Q: The target is soluble scavenger receptor cysteine-rich domain-containing protein SSC5D from Branchiostoma floridae: MICCLGTVRLVGGNSEFEGRVEINRGGVWGTICDGNWGIEEAQVVCREIGHGGAVAAFGSAHYSQGSGTIWLNNVDCAGNEDSLSTCPLLSDVTNTCTHADDAGVQCRGW

The starting nanobody, numbered sequentially, is: QVQLQESGGGLVQAGGSLRLSCAASGQTSGIYAMGWFRQAPGKEREFVALIYRSNGSTYYADSVQGRFTISRDNAETTVYLQMNSLKPEDTAVYYCAAIYPSGEYSNELYFYWGQGTQVTVSS

A model of the two together, with the target as the first chain:
């Protein structure tokens, strides 16, 4: 059985418009590491979940560490994508990070 | 294509141990990660443990952290799940998964599933 469905959520923020980014792969929520994690990636996340533009991108578990699996690192969005799932990675899928490196975003909300 | 063969399931008393194995064969060179998931009757399939191909890093569900250990053989085509201090709530069908990227540098992931092996923990 093959399952490839991305759903994105924000966790651990002070409002629904900010938090650690978690994504669903294969029915399992996991985190994203902060390799190459910048405003372009935040723009895509915020747009995908309907929270407008991005205010900031954060790394180093700014919104506290998650748990479980880490799905992605080195995500390289152009910033105009409609979904994080269409952004390429800078290199082969290689995960060498920990939850101390969890990525987060702050969205405008509009 | 990859084929996954699980083994090692069975009946065990609470507090006991089991070791599951999953052998991958066929097209194994593109595996990003291998892992274990489980599904109890009437519940959704849930994550148990994952090991990444490239560096062997491991990740666990909170419910099994400290009790279960995932590992792999030197060829990186067989993964094991050592399950210690088993509890009745660990009863489930355990599925091995092989996870592939959908293409080079793609962040889309495809899961291939084994047939499952039953683990039953009696109280």
């Amino acid at each position: 059985m093959i399952c490839c469905l991305g759903t994105v959520r924000l966790v651990g923020g002070n409002s629904e418009f900010e938090g650690r980014v978690e994504i669903n792969r294969g029915g399992v929520w996991g985190t994203i590491c902060d390799g190459n994690w910048g405003i372009e990636e935040a723009q895509v996340v915020c747009r995908e979940i309907g929270h407008g533009g991005a205010v900031a991108a954060f790394g180093s578990a700014h919104y506290s560490q998650g748990s479980g699996t880490i799905w992605l690192n080195n995500v390289d969005c152009a910033g105009n994508e409609d979904s994080l799932s269409t952004c390429p990675l800078l290199s082969d899928v290689t995960n060498t990070c920990t939850h101390a490196d969890d990525a987060g975003v702050q969205c405008r909300g509009w | 294509q990859v084929q996954l063969q699980e083994s090692g399931g069975g009946l065990v008393q609470a507090g006991g141990s089991l070791r599951l194995s999953c052998a991958a064969s066929g097209q194994t060179s593109g595996i990003y990660a291998m892992g274990w998931f489980r599904q109890a009757p009437g519940k959704e399939r849930e994550f148990v443990a994952l090991i990444y191909r490239s560096n062997g890093s491991t990740y666990y569900a909170d419910s099994v952290q400290g009790r279960f250990t995932i590992s792999r053989d030197n060829a990186e085509t067989t993964v094991y799940l050592q399950m210690n201090s088993l509890k009745p709530e660990d009863t489930a069908v355990y599925y091995c998964a092989a996870i592939y990227p959908s293409g080079e540098y793609s962040n889309e992931l495809y899961f291939y599933w084994g047939q499952g092996t039953q683990v039953t923990v009696s109280s």

A: Every structure and outcome here is computed rather than measured.

Q: The first mutant changes the binder's CDR3: glutamate 104 to arginine, glutamate 108 to tryptophan and tyrosine 112 to valine. Only Glu108 has a steady contact, a hydrogen bond to the target's Ser85. Should this combination be avoided?

A: Yes, predicted binding drops sharply, and no reliable pose emerges. Losing the Ser85 bond may contribute, but the swaps can't be judged separately. The starting design remains the reference, the best so far.

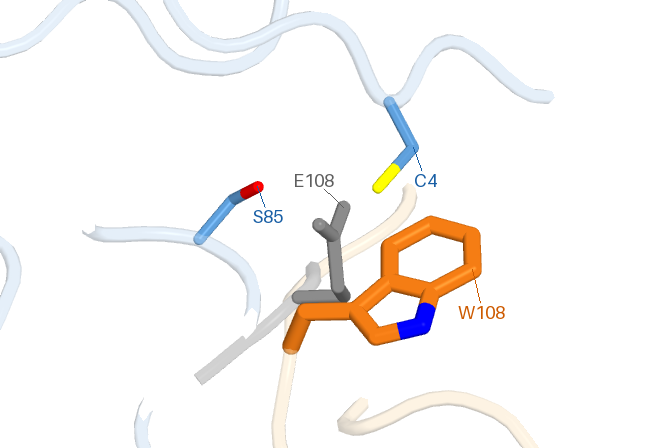
Glutamate 108 to tryptophan, overlaid on the earlier pose near target Cys4 and Ser85, with the old side chain gray, the new one orange and the target blue. Only one of the repeated predictions is pictured each time, with dashes for its possible hydrogen bonds; the description keeps to bonds found in a majority of the models.

Q: Also in CDR3, take tyrosine 105 to leucine, tyrosine 110 to phenylalanine and phenylalanine 111 to tyrosine. Tyr105 bonds backbone to backbone with target Leu89 and rests on Ser91, Tyr110 has no steady partner, and Phe111 lies against target Arg25, Gly26 and Trp71. Is this a gain in affinity?

A: No, predicted affinity falls steeply, without a trustworthy pose. Two contact residues change together, so the cause is unclear. The reference stands.

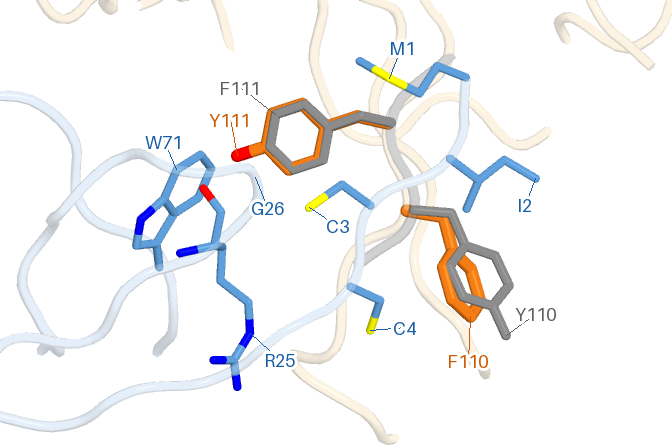
Phenylalanine 111 to tyrosine and tyrosine 110 to phenylalanine, overlaid on the earlier pose near target Arg25, Gly26 and Trp71.

Q: Can you tell me whether phenylalanine 111 to alanine, alone at that Arg25, Gly26 and Trp71 patch, damages the interface?

A: Yes, predicted binding suffers badly, and the binder can't be placed confidently. A methyl group probably cannot cover the surface that the ring does. Phe111 stays.

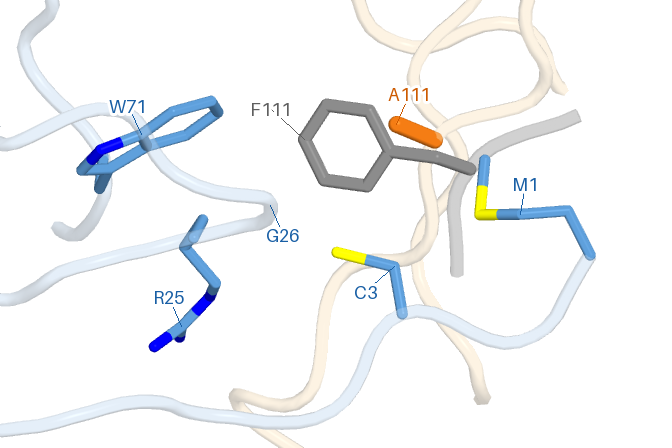
Phenylalanine 111 to alanine, with target Arg25, Gly26 and Trp71.

Q: Ser57 in CDR2 only grazes the target's Asn95. Serine 57 to lysine would impair recognition. True?

A: True, predicted recognition is weaker, and the pose becomes uncertain. A long, charged chain may fit poorly here, though such a faint contact explains little. Ser57 stays.

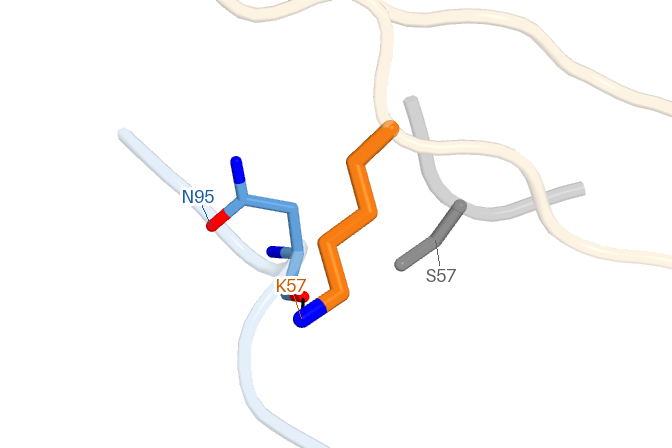
Serine 57 to lysine, with target Asn95.

Q: Ser106 in CDR3 brushes target Leu89 and Val93. Should serine 106 to isoleucine be avoided?

A: Yes, predicted binding drops heavily, with no dependable pose. Extra bulk may disturb the loop beside the binder's Asn107, which is closely engaged with the target. The swap is dropped.

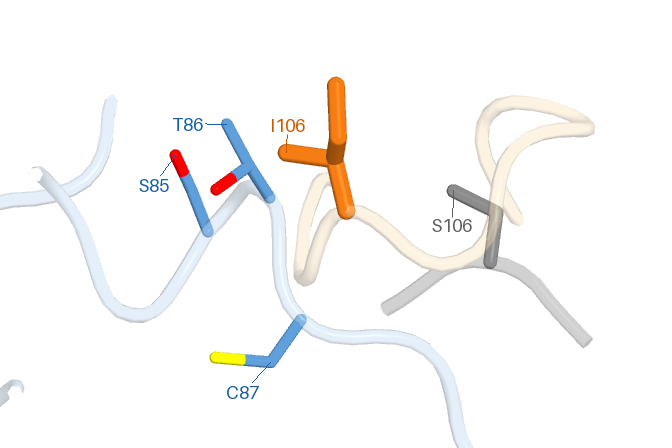
Serine 106 to isoleucine, overlaid on the earlier pose near target Ser85, Thr86 and Cys87.

Q: Pro101 in CDR3 has no steady target contact. Does proline 101 to leucine gain affinity?

A: Yes, predicted affinity improves, and this becomes the reference. Leu101 meets the target's Leu89, a hydrophobic pairing that plausibly helps. The binder's Tyr52 now touches target Thr94, and Asn107 adds a backbone bond with target Ser85, while Tyr105 lets go of target Leu89 and Ser91.

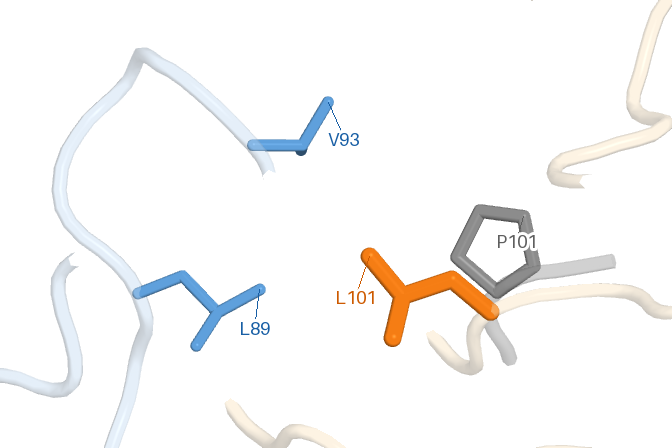
Proline 101 to leucine, with target Leu89 and Val93.

Q: Asn107 in CDR3 hydrogen-bonds to the target's Arg25 and the backbone of Leu84, Ser85 and Cys87, and nestles against Leu72 and Leu89. Does asparagine 107 to arginine damage the interface?

A: Yes, predicted binding suffers severely, and no convincing pose remains. A compact amide can both donate and accept hydrogen bonds, whereas arginine is probably too long and brings positive charge near target Arg25. Asn107 stays.

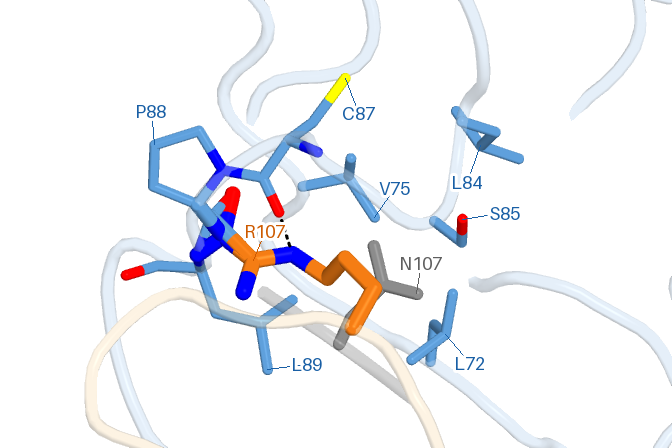
Asparagine 107 to arginine, with target Leu72, Leu84, Ser85, Cys87 and Leu89.

Q: Ala33 in CDR1 makes no lasting contact. Alanine 33 to methionine would impair recognition. True?

A: Not true; predicted recognition improves greatly, making this the reference. Met33 lies against the target's Trp71, its flexible, nonpolar chain probably filling space beside the ring. The binder's Leu50 now meets target Thr69 and Trp71, and Tyr52 bonds to Trp71's backbone, although CDR2 loses some contact with target Thr94 and Asn95.

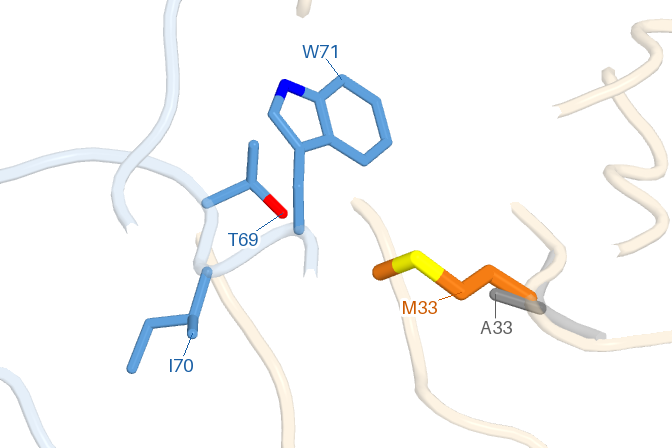
Alanine 33 to methionine, with target Thr69, Ile70 and Trp71.

Q: Ser102 in CDR3 has no steady partner on the target. Should serine 102 to valine be avoided?

A: Not necessarily; it's predicted to be neutral. Valine finds no partner either, which may be why. The reference keeps serine.

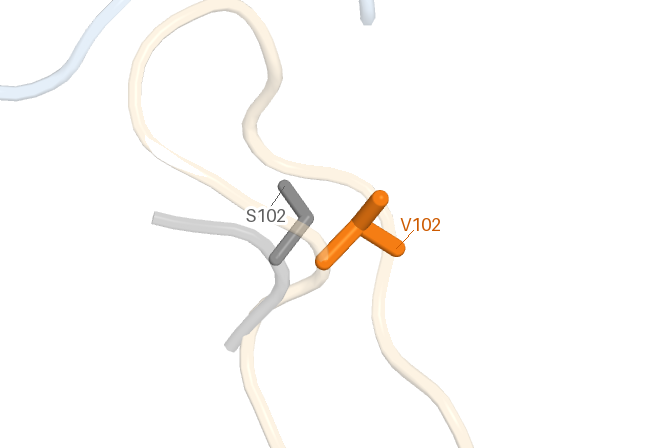
Serine 102 to valine, with no target residue close enough to draw.

Q: Consider leucine 50 to arginine and tyrosine 52 to phenylalanine in CDR2, with phenylalanine 111 to serine. On the target, Leu50 touches Thr69 and Trp71, Tyr52 bonds to the Ile70 and Trp71 backbone, and Phe111 covers Arg25, Gly26 and Trp71. Does affinity rise?

A: No, predicted affinity plunges, leaving no credible pose. Losing the Phe111 ring could be enough, given the alanine mutant, but the other swaps' shares are unknown. None is kept.

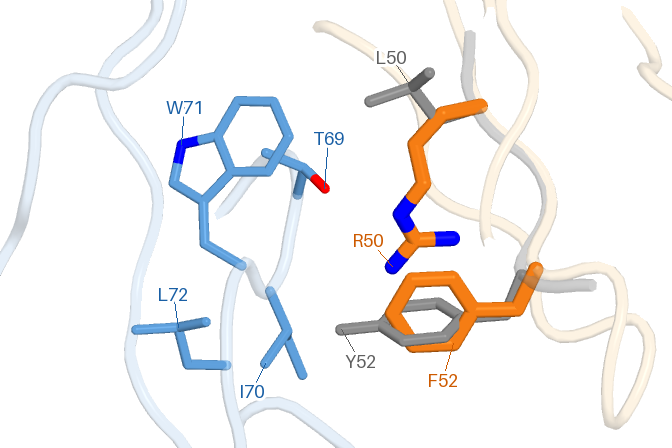
Tyrosine 52 to phenylalanine and leucine 50 to arginine, overlaid on the earlier pose near target Thr69 through Leu72.

Q: Ser106 now skims the target from Ser85 to Pro88. Does serine 106 to phenylalanine damage the interface?

A: Yes, predicted binding suffers greatly. The ring makes only glancing contact with target Leu89. Together with the isoleucine result, this suggests the position suits a small or polar residue, so serine stays.

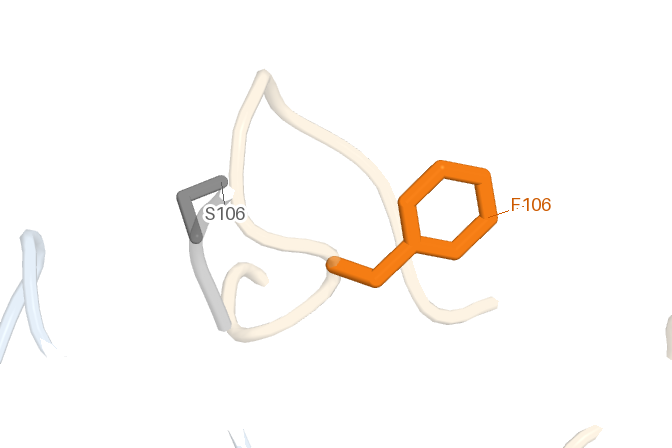
Serine 106 to phenylalanine, with the old binder overlaid on the new pose and no target residue close enough to draw.

Q: Tyrosine 52 to serine, at the residue bonding to the target's Ile70 and Trp71 backbone, would impair recognition. True?

A: Not true; predicted recognition stays about steady. Ser52 makes no lasting contact, so those bonds appear dispensable. The reference is unchanged.

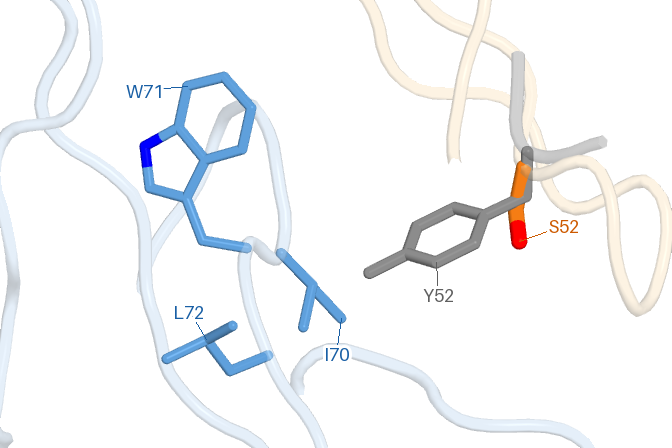
Tyrosine 52 to serine, with target Ile70, Trp71 and Leu72.

Q: Tyr32 in CDR1 also hydrogen-bonds to the backbone of target Trp71. Should tyrosine 32 to methionine be avoided?

A: Yes, predicted binding drops sharply. Met32 has no hydroxyl and merely grazes Trp71. The binder's Tyr105 regains its bond to target Leu89, but Tyr52 loses its bond to Trp71 and Asn107 its bonds to target Arg25. Tyr32 may steady the wider interface, and it stays.

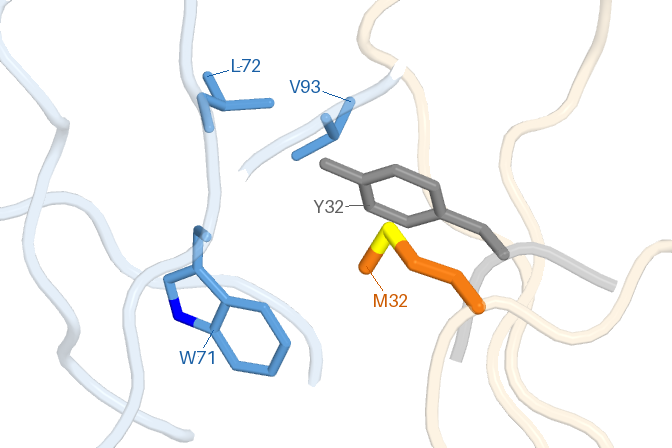
Tyrosine 32 to methionine, with target Trp71, Leu72 and Val93.

Q: Arg53 in CDR2 has no steady target contact. Is arginine 53 to tryptophan a gain-of-affinity swap?

A: Yes, predicted affinity improves, and this is the new reference. Trp53 has no steady contact either, so the contacts don't explain the gain.

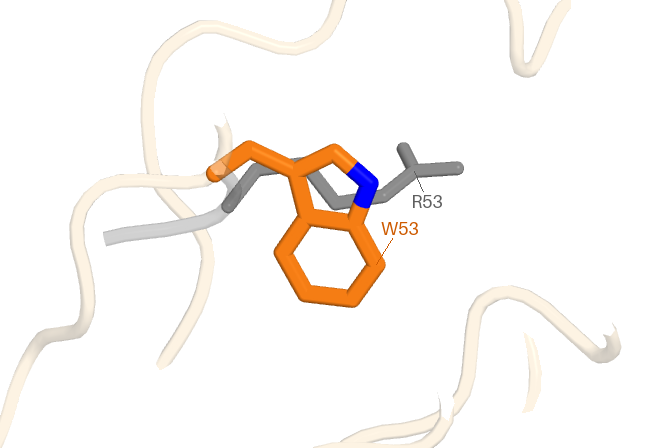
Arginine 53 to tryptophan, with no target residue close enough to draw.

Q: Tyr32 still bonds to the backbone of target Trp71. Can you tell me whether tyrosine 32 to aspartate does damage?

A: Yes, predicted binding suffers heavily. Asp32 holds no target contact, and the binder's Leu50 slips off Trp71. Neither aspartate nor methionine seems able to replace a long ring tipped with a hydroxyl, so Tyr32 stays.

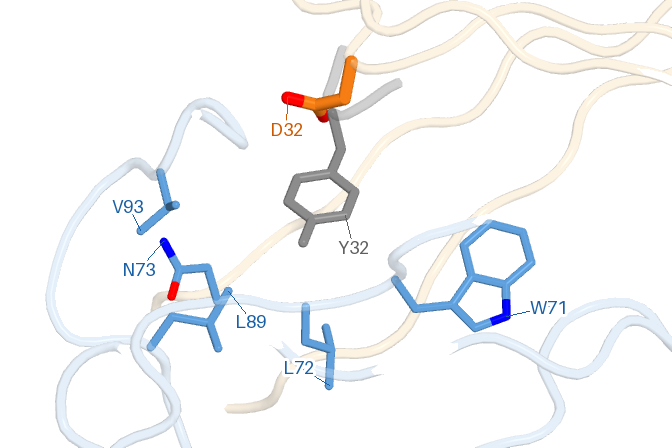
Tyrosine 32 to aspartate, with target Trp71, Leu72, Asn73, Leu89 and Val93.

Q: Glu104 in CDR3 just brushes the target's Pro88. Glutamate 104 to valine would impair recognition. True?

A: Not true; predicted recognition is about the same. Valine touches Pro88 just as lightly, suggesting the charge matters little. The reference keeps glutamate.

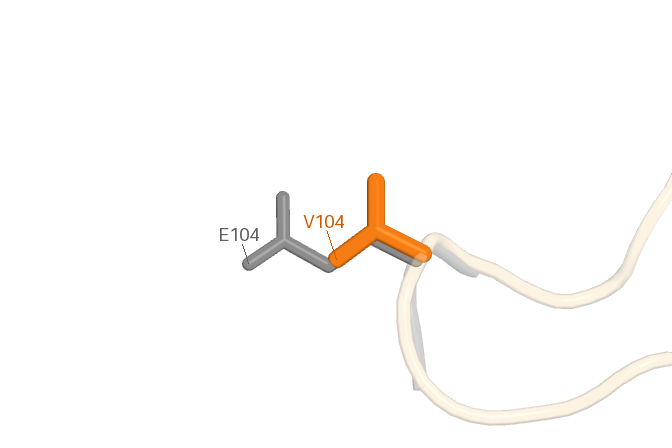
Glutamate 104 to valine, with no target residue close enough to draw.

Q: Take tyrosine 52 to phenylalanine, with glycine 103 to serine and tyrosine 110 to glutamate in CDR3. Only Tyr52 has steady contacts, its bonds to the target's Ile70 and Trp71 backbone. Should this set be avoided?

A: No, it boosts predicted binding and becomes the reference. None of the new residues holds a steady contact, but the binder's Asn107 gains a backbone-to-backbone bond with target Cys87. CDR3 may sit better, though no single swap can be credited.

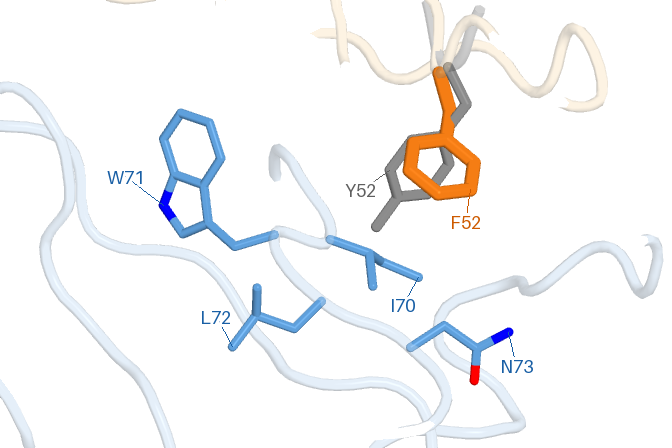
Tyrosine 52 to phenylalanine, with target Ile70 through Asn73.

Q: Consider tyrosine 32 to methionine, with asparagine 55 to aspartate and serine 57 to glycine in CDR2. On the target, Tyr32 bonds to Trp71's backbone and touches Leu89, Asn55 bonds to Asn95's backbone and touches Thr96, and Ser57 skims Thr96 and Cys97. Does affinity rise?

A: No, predicted affinity is lower. Asp55 keeps the backbone bond and rests on target Thr94 and Asn95, but Gly57 only grazes Asn95 and Met32 only grazes Leu89. The binder's Ile99 also loses target Trp71. Met32 is a likely contributor, given its effect alone. The reference stands.

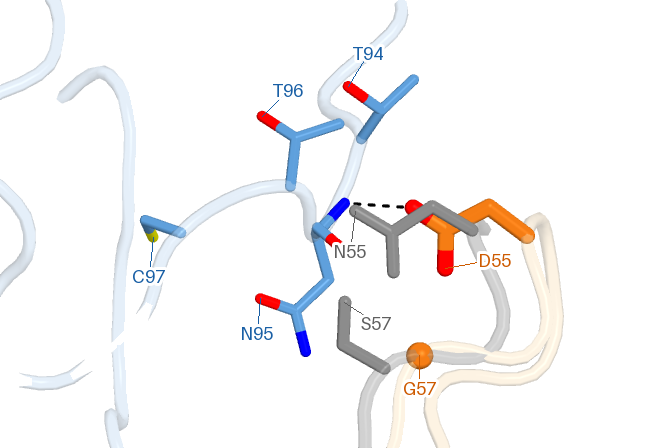
Asparagine 55 to aspartate and serine 57 to glycine, with target Thr94 through Cys97.

Q: Which design is best overall?

A: The one carrying Met33, Phe52, Trp53, Leu101, Ser103 and Glu110. It has a confidently modelled interface and is predicted to bind far better than the start: QVQLQESGGGLVQAGGSLRLSCAASGQTSGIYMMGWFRQAPGKEREFVALIFWSNGSTYYADSVQGRFTISRDNAETTVYLQMNSLKPEDTAVYYCAAIYLSSEYSNELEFYWGQGTQVTVSS

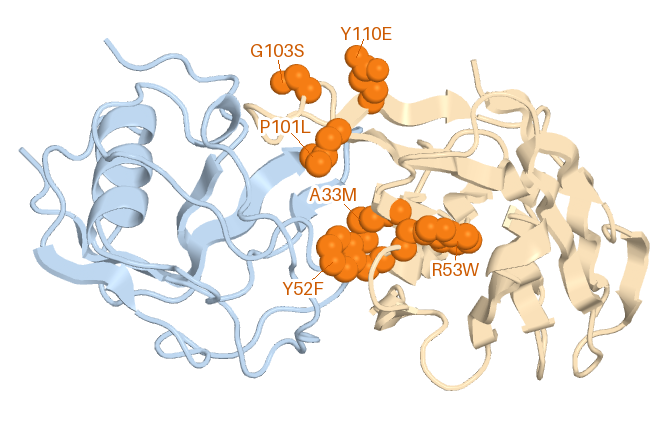
The final complex, with the target pale blue, the binder pale orange and side chains that differ from the start as orange spheres.

Q: What does this target want from a binder?

A: The predictions favor nonpolar cover for the target's Trp71, supplied by the binder's Met33, Leu50, Ile99, Leu109 and Phe111, and a leucine at 101 against target Leu89. They favor tyrosine at 32 to reach Trp71's backbone, and a compact asparagine at 107 to bond with target Arg25 and the backbone around Ser85.

The binder's Phe37 and Phe47 against target Val28, Tyr59 against Thr69 and Ile70, and Glu108 bonded to Ser85 also persist, though none is tested alone. Binder positions 52, 102 and 104 tolerate some change. The predictions argue against removing the rings at 32 or 111, bulky hydrophobic residues at 106, arginine at 107 and lysine at 57.